Reading a minibinder interface on a Streptomyces Ig-like protein

The surface this binder covers is a stretch of beta strands and adjoining loops, where nonpolar side chains lie among charged ones. It belongs to an Ig-like domain-containing protein from Streptomyces. Nothing here is measured: all structures and effects on binding are computed.

Target sequence: MVLLLAAALLAWQQLPSAELAVTEVTVTVHPDELGCDGTAEVIAVVLTNGAAGSLRYRWLRSDGTDSGELRERVRAGQREVRLPLLWRFHGTGTHRARAMLDLEPGRRSASTTFTYRCR

Starting 92-residue binder: SVFIFRKNLKSLVKVMDFIAKKMGVDPNDLRQAKERPSKSGKLGSGYYVSLKGKDEDEVDKQIKELFKEFIEEMKNDPDFDIDDVELEIEDD

In silico complex, binder last:
């Protein structure tokens, strides 16, 4: 009994563990031009290798703000994660804006740009 | 975790703006995460809602109560269909 349990534990400890890995990140926005008081819906589509794990990420906005660290649990067998950012604009003026996703693992980043135009 | 699902972006923005106003925060400080379909299958994508630097359990409680208030207020609005939004609670 004890020897069999010890052998199973040793065998289990020597199995390679698949680590969560990001294979592709794409960021899009809709719409790509906003009118007055508009909202941009920014979506990051993150493709992974199917391993379980936790994605750590952060949205960086061109106005100098950020989301702080966010986490998304990825289940074994899951190969796609969609990460949103809603960004509201107000006031008059014309602004070119950028939303950038910083993502762990692998120190990946991706971004998209759009225009807010309110006269 | 509290998720808010919507038929369209305008419906989501309306409920998010209501919540932000009641909480006294800028709508852009309501963080969105994980997009997934609703369990009911009636609505499209939903977003997890949180606030940077705030206790997650307390924010979840506030959002649940404010969503109920939003629905009660919108029942009196002929231009808004309360079925265009849905709240789901997911354990972390």
């Amino acid at each position: 009994m004890v020897l069999l349990l010890a052998a199973a534990l040793l065998a289990w400890q020597q199995l390679p563990s698949a680590e969560l890995a990001v294979t592709e990140v794409t960021v899009t926005v809709h719409p790509d031009e906003l009118g007055c008081d508009g909202t941009a819906e920014v979506i990051a589509v993150v493709l992974t290798n199917g391993a379980a794990g936790s994605l750590r990420y952060r949205w960086l906005r061109s106005d100098g703000t950020d989301s702080g660290e966010l986490r998304e649990r990825v289940r074994a067998g899951q190969r796609e994660v969609r990460l949103p950012l809603l960004w509201r604009f107000h006031g008059t003026g014309t602004h070119r804006a950028r939303a950038m996703l910083d993502l762990e693992p692998g120190r990946r980043s991706a971004s998209t740009t759009f225009t807010y135009r309110c006269r | 975790s509290v998720f808010i699902f919507r038929k369209n972006l305008k419906s989501l923005v309306k409920v998010m703006d209501f919540i932000a106003k009641k909480m006294g925060v800028d709508p852009n400080d309501l963080r969105q995460a994980k997009e997934r379909p609703s369990k009911s299958g009636k609505l499209g994508s939903g977003y997890y809602v949180s606030l940077k630097g705030k206790d997650e359990d307390e924010v979840d409680k506030q959002i649940k109560e404010l969503f109920k208030e939003f629905i009660e207020e919108m029942k009196n609005d002929p231009d808004f269909d309360i079925d265009d939004v849905e709240l789901e609670i997911e354990d972390d």

Each variant adds binder substitutions to the running best, initially the starting design, and is compared with it.

Is binding preserved with R6N, L12Y, D17Y and K52R?

Result: No, predicted binding is greatly reduced. Originally, binder Arg6 (first strand), Asp17 (first helix) and Lys52 (loop) pair with target Glu41, Arg88 and Asp66, while helical Leu12 meets target Leu86. Removing two charged partners may hurt, but no reliable pose emerges.

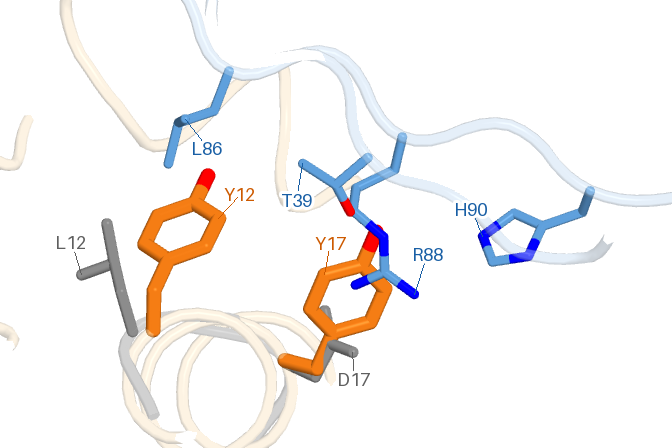
D17Y and L12Y overlaid on the earlier pose near Thr39, Leu86 and Arg88, with old side chains gray, new ones orange and target residues blue. Only one of the repeated predictions is pictured each time, with dashes for its possible hydrogen bonds; a bond that most other predictions lack is treated as absent in the text.

Do N28F, E35D, Y47F and D92E leave the target bound more firmly?

Result: No, far less firmly in the model, with no trustworthy placement. The binder's loop Asn28 and third-strand Tyr47 normally hydrogen-bond to target Arg88's backbone and Glu41, respectively. Phenylalanine side chains can do neither.

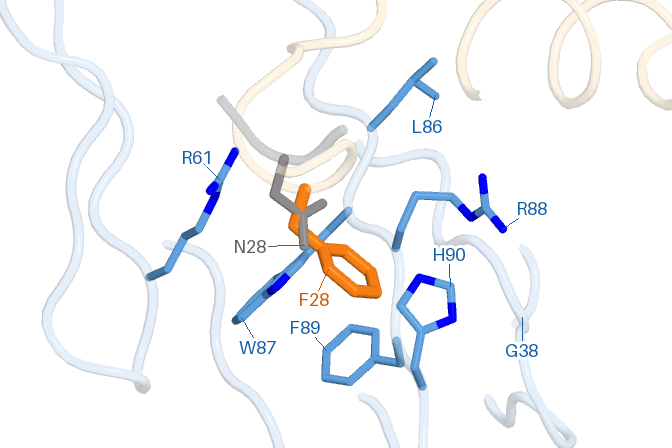
N28F overlaid on the earlier pose near target Arg61, Trp87 and Arg88.

Does combining L9D, L12Y, D17N and Y47W make a better binder?

Result: No, a poorer one is predicted, and its position is uncertain. Aspartate puts charge where the first helix rests on target Thr39, and tryptophan may crowd the Pro84 and Leu86 surface that binder Tyr47 covers.

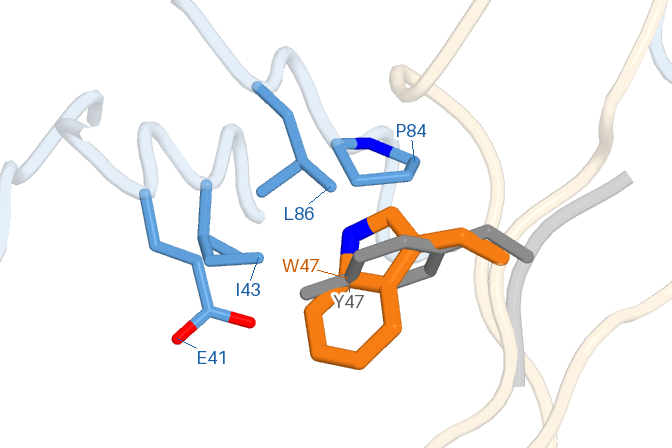
Y47W overlaid on the earlier pose near target Glu41, Pro84 and Leu86.

In which direction do D17M and D92Y push binding?

Result: Downward, by prediction, without a dependable pose. Methionine cannot keep the salt bridge to target Arg88, a plausible cost. The binder's terminal Asp92, which hydrogen-bonds through its backbone to target Arg73, changes too.

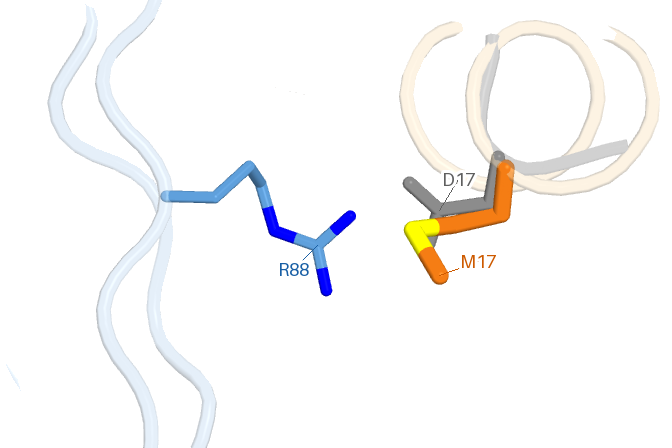
D17M overlaid on the earlier pose near target Arg88.

Can the D17E, P27V, E35I and I71K variant out-bind the running best?

Result: Yes, it is predicted to, and it becomes the running best. The longer Glu17 keeps the salt bridge to target Arg88 and also lies against it, as does Val27 in a binder loop. On the second strand, Ile35 gives up glutamate's bonds to target Arg82 but covers Arg82, Leu83 and Pro84, with no like charge near Glu41. Binder Lys71 makes no lasting contact. Better nonpolar packing may outweigh the lost charge pairs, which include binder Lys34 with target Glu72.

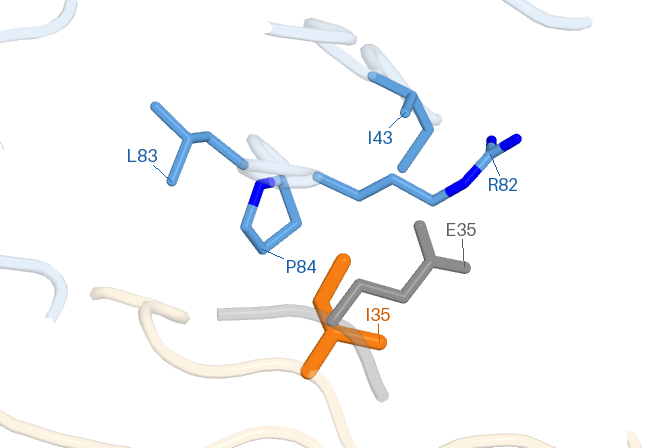
E35I beside target Arg82, Leu83 and Pro84.

Do L12D, N28D, R31K and K52S impair binding?

Result: Yes, severely in the prediction, leaving no credible pose. Asp12 brings charge toward the target's nonpolar Leu86, and Ser52 cannot form a salt bridge with target Asp66. Either could contribute.

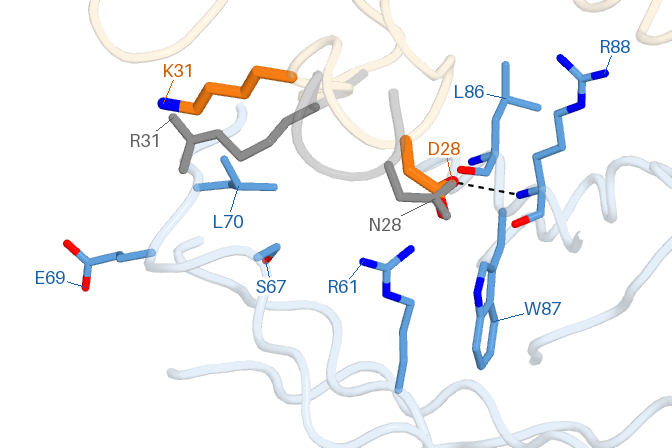
N28D and R31K near target Arg61, Ser67, Leu70 and Arg88.

Is binding preserved with E17D, R31K, I35E and V49I?

Result: No, computed binding drops sharply and the placement is unreliable. Two recent changes are reversed, perhaps sacrificing packing against target Arg88 and Leu83, though the other substitutions may matter too.

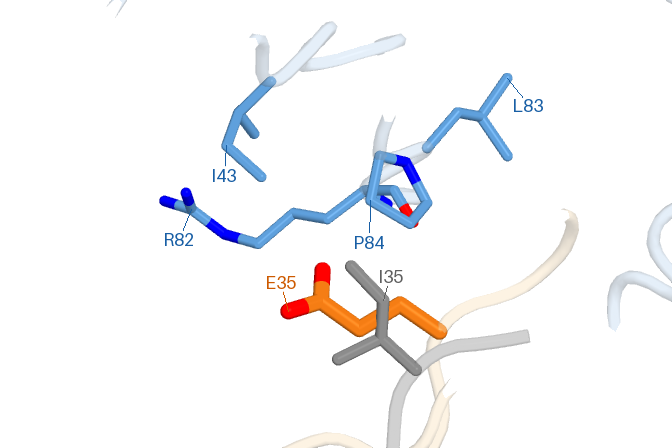
I35E near target Arg82, Leu83 and Pro84.

Do R31Q, G44V, S45K and E65K leave the target bound more firmly?

Result: Yes, more firmly in the model, and all four carry forward. On the binder's second strand, Arg31 hydrogen-bonds to the backbone of target Ser67 and Glu69; Gln31 instead rests on Leu86. On the third strand, Lys45 reaches target Glu41, a salt bridge serine cannot make. Binder Asn28 also gains contact with target Trp87, while Val44 and Lys65 make no stable contact. The new charge pair is a plausible benefit, though not tested alone.

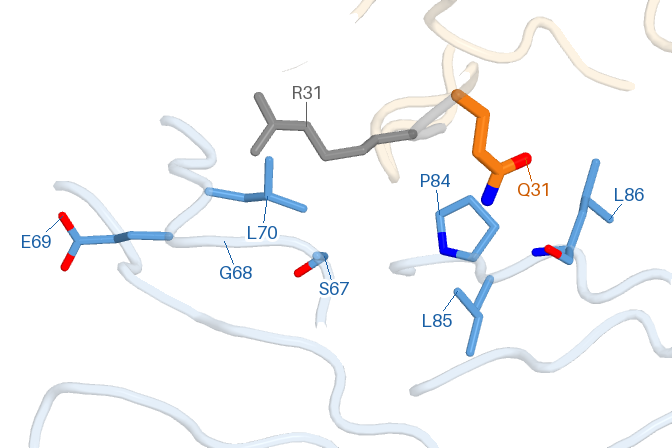
R31Q among target Ser67, Glu69, Leu70 and Leu86.

Does combining L9V, E17Q, N28D and R36Q make a better binder?

Result: No, a much poorer one is predicted, with no convincing pose. Neutral glutamines remove the charges that pair with target Arg88 and Glu72, which may explain part of the decline.

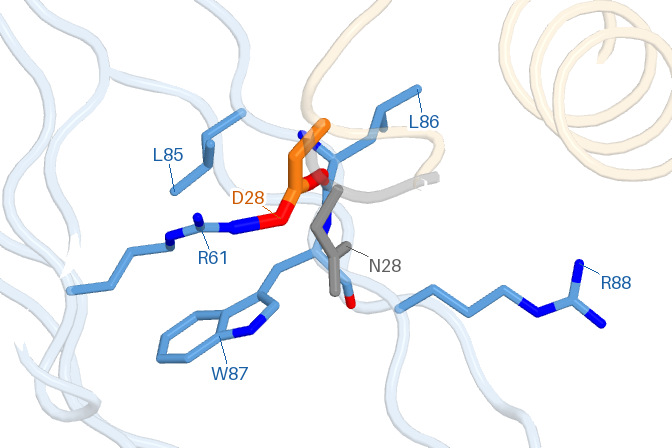
N28D near target Arg61, Trp87 and Arg88.

In which direction do F5Y and D83S push binding?

Result: Steeply downward, as computed. Neither the first-strand nor the loop position holds the target, before or after. Yet binder Leu12 loses target Leu86, and Ala33 loses its backbone hydrogen bond to target Tyr57, suggesting an indirect shift.

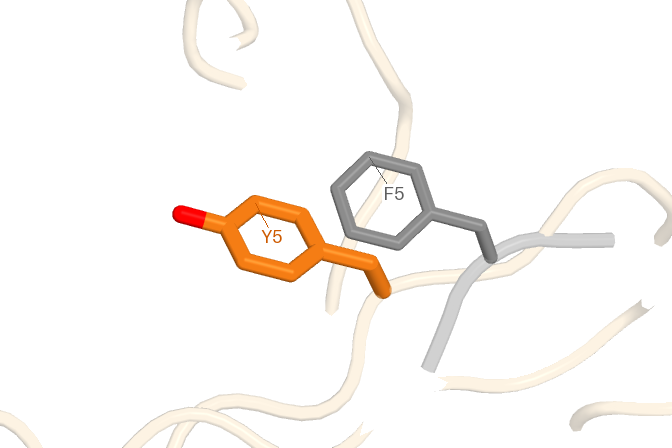
F5Y, with no target residue close enough to be drawn.

Can the A33R and R36Y variant out-bind the running best?

Result: No, it is predicted to fall far short and has no secure placement. On the binder's second strand, Ala33 sits against target Pro84, where arginine may not fit. Tyrosine also forfeits the salt bridge to target Glu72.

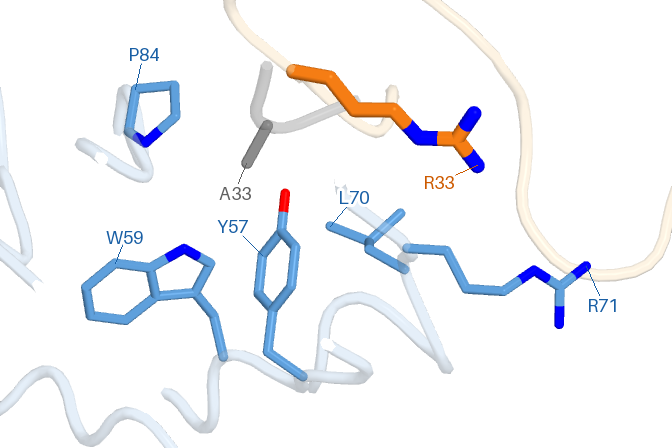
A33R near target Tyr57, Trp59 and Pro84.

Do L9A and A33L impair binding?

Result: Yes, modelled binding suffers greatly and the pose is doubtful. A second larger residue at binder position 33 suggests limited room, although shrinking Leu9 against target Thr39 could also be responsible.

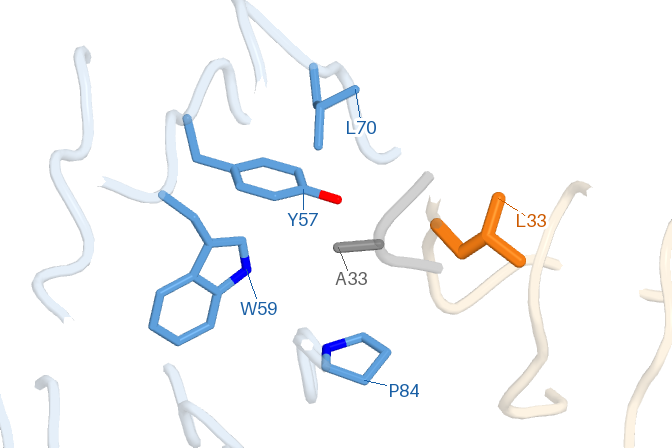
A33L near target Tyr57, Trp59 and Pro84.

Is binding preserved with F5Y, R6F, E17D and I89E?

Result: No, predicted binding is reduced. Phe6 lacks arginine's salt bridge to target Glu41. Asp17 still pairs with target Arg88 but no longer lies against it, and binder Asn28 loses target Trp87. Binder positions 5 and 89 stay off the interface.

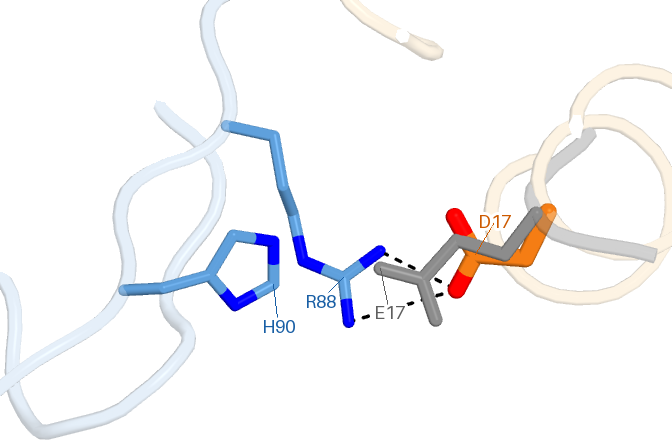
E17D beside target Arg88 and His90.

Do R6K and K65E leave the target bound more firmly?

Result: No, far less firmly in the model. Lys6 keeps the charge but loses the bridge to target Glu41, and binder Ala33 loses its bond to target Tyr57. Position 65, in the second helix, makes no steady contact either way, so the cause is unclear.

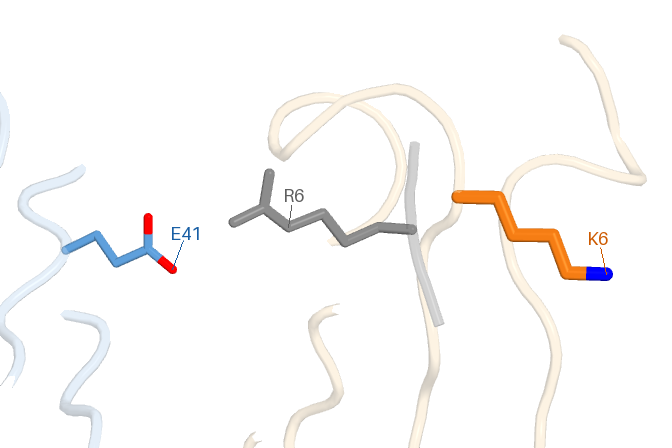
R6K near target Glu41.

Does combining Q31V and K34R make a better binder?

Result: No, a poorer one is predicted. On the second strand, Val31 meets target Leu70 in place of Leu86. Arg34 forms a salt bridge with target Glu72, which lysine only grazes, so an added charge pair does not guarantee a gain.

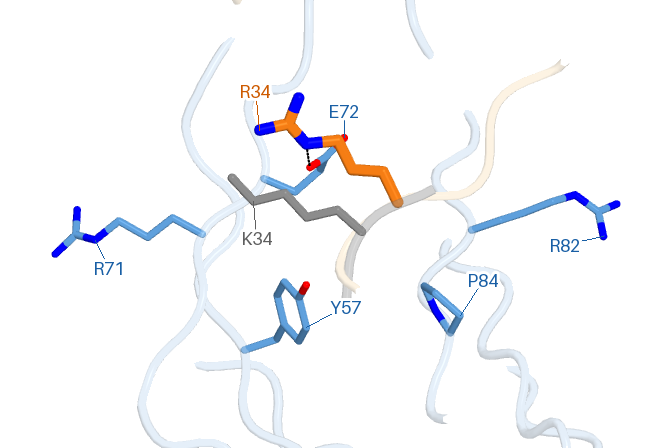
K34R near target Tyr57, Arg71 and Glu72.

In which direction do E17D and R36H push binding?

Result: Far downward, by prediction. Shorter and mostly neutral, His36 loses arginine's bridge to target Glu72. Asp17 again keeps its charge pair with target Arg88 but loses the packing.

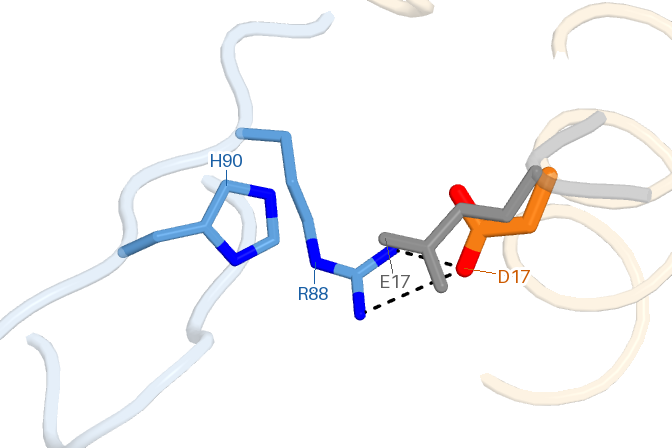
E17D near target Arg88 and His90.

Can the E17D and I89E variant out-bind the running best?

Result: No, it is expected to fall far short. Asp17 once more loses packing on target Arg88, and binder Asn28 loses target Trp87. That recurring pattern suggests glutamate's length matters, but a charge at position 89, in the fourth strand, could also unsettle the binder's fold.

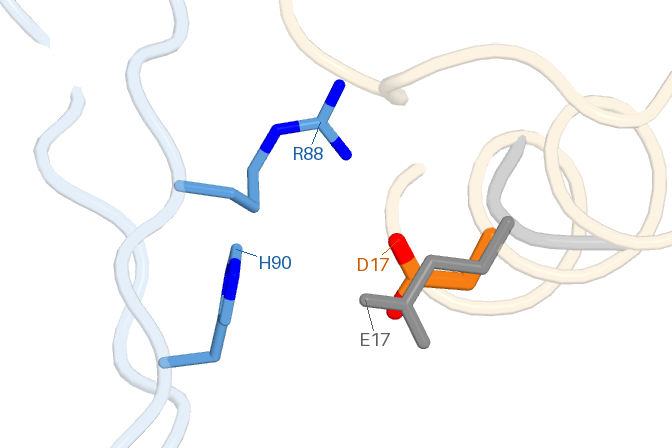
E17D with target Arg88 and His90.

Do R6F and V49L impair binding?

Result: No, they improve predicted binding, and both are kept. Neither Phe6 nor third-strand Leu49 steadily contacts the target, and the Arg6 bridge to target Glu41 disappears. Elsewhere, binder Leu9 regains target Leu86 and Gln31 meets target Ser67. Altered packing within the binder may reposition these residues, but the contacts do not settle it.

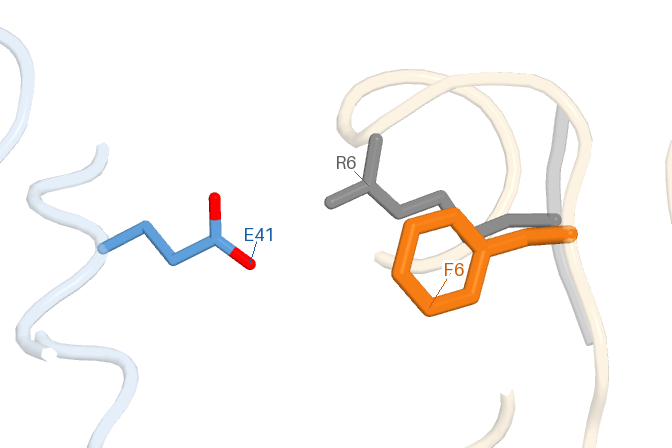
R6F near target Glu41.

This variant is the overall best, with a confidently modelled interface and much better predicted binding than the start. It carries R6F, D17E, P27V, R31Q, E35I, G44V, S45K, V49L, E65K and I71K.

Final binder: SVFIFFKNLKSLVKVMEFIAKKMGVDVNDLQQAKIRPSKSGKLVKGYYLSLKGKDEDEVDKQIKKLFKEFKEEMKNDPDFDIDDVELEIEDD

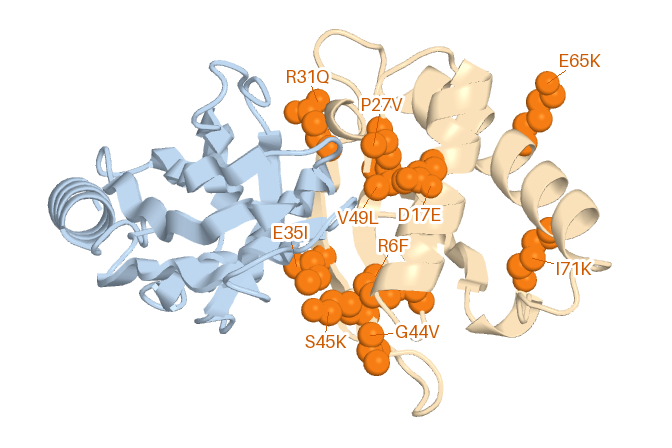
The final complex, with the target pale blue, the binder pale orange and side chains that differ from the start as orange spheres.

The predictions favor nonpolar cover for target Thr39, Pro84 and Leu86, supplied by binder Leu9, Leu12, Val13, Met16 and Ile35, along with Gln32 and Tyr47. Target Arg88 appears to want both packing and an opposite charge, from binder Glu17, Val27 and Asn28. Binder Arg36, Lys45 and Lys52 supply positive partners for target Glu72, Glu41 and Asp66, while Asn28, Gln32 and Ala33 add hydrogen bonds involving backbone atoms.

The predictions lean against bulk at binder position 33, a shorter or neutral residue at 17, loss of arginine at 36, and acids at 9 or 12. Arginine at 6 appears dispensable in the final setting. Because every variant combines substitutions, these preferences for individual positions remain inferences.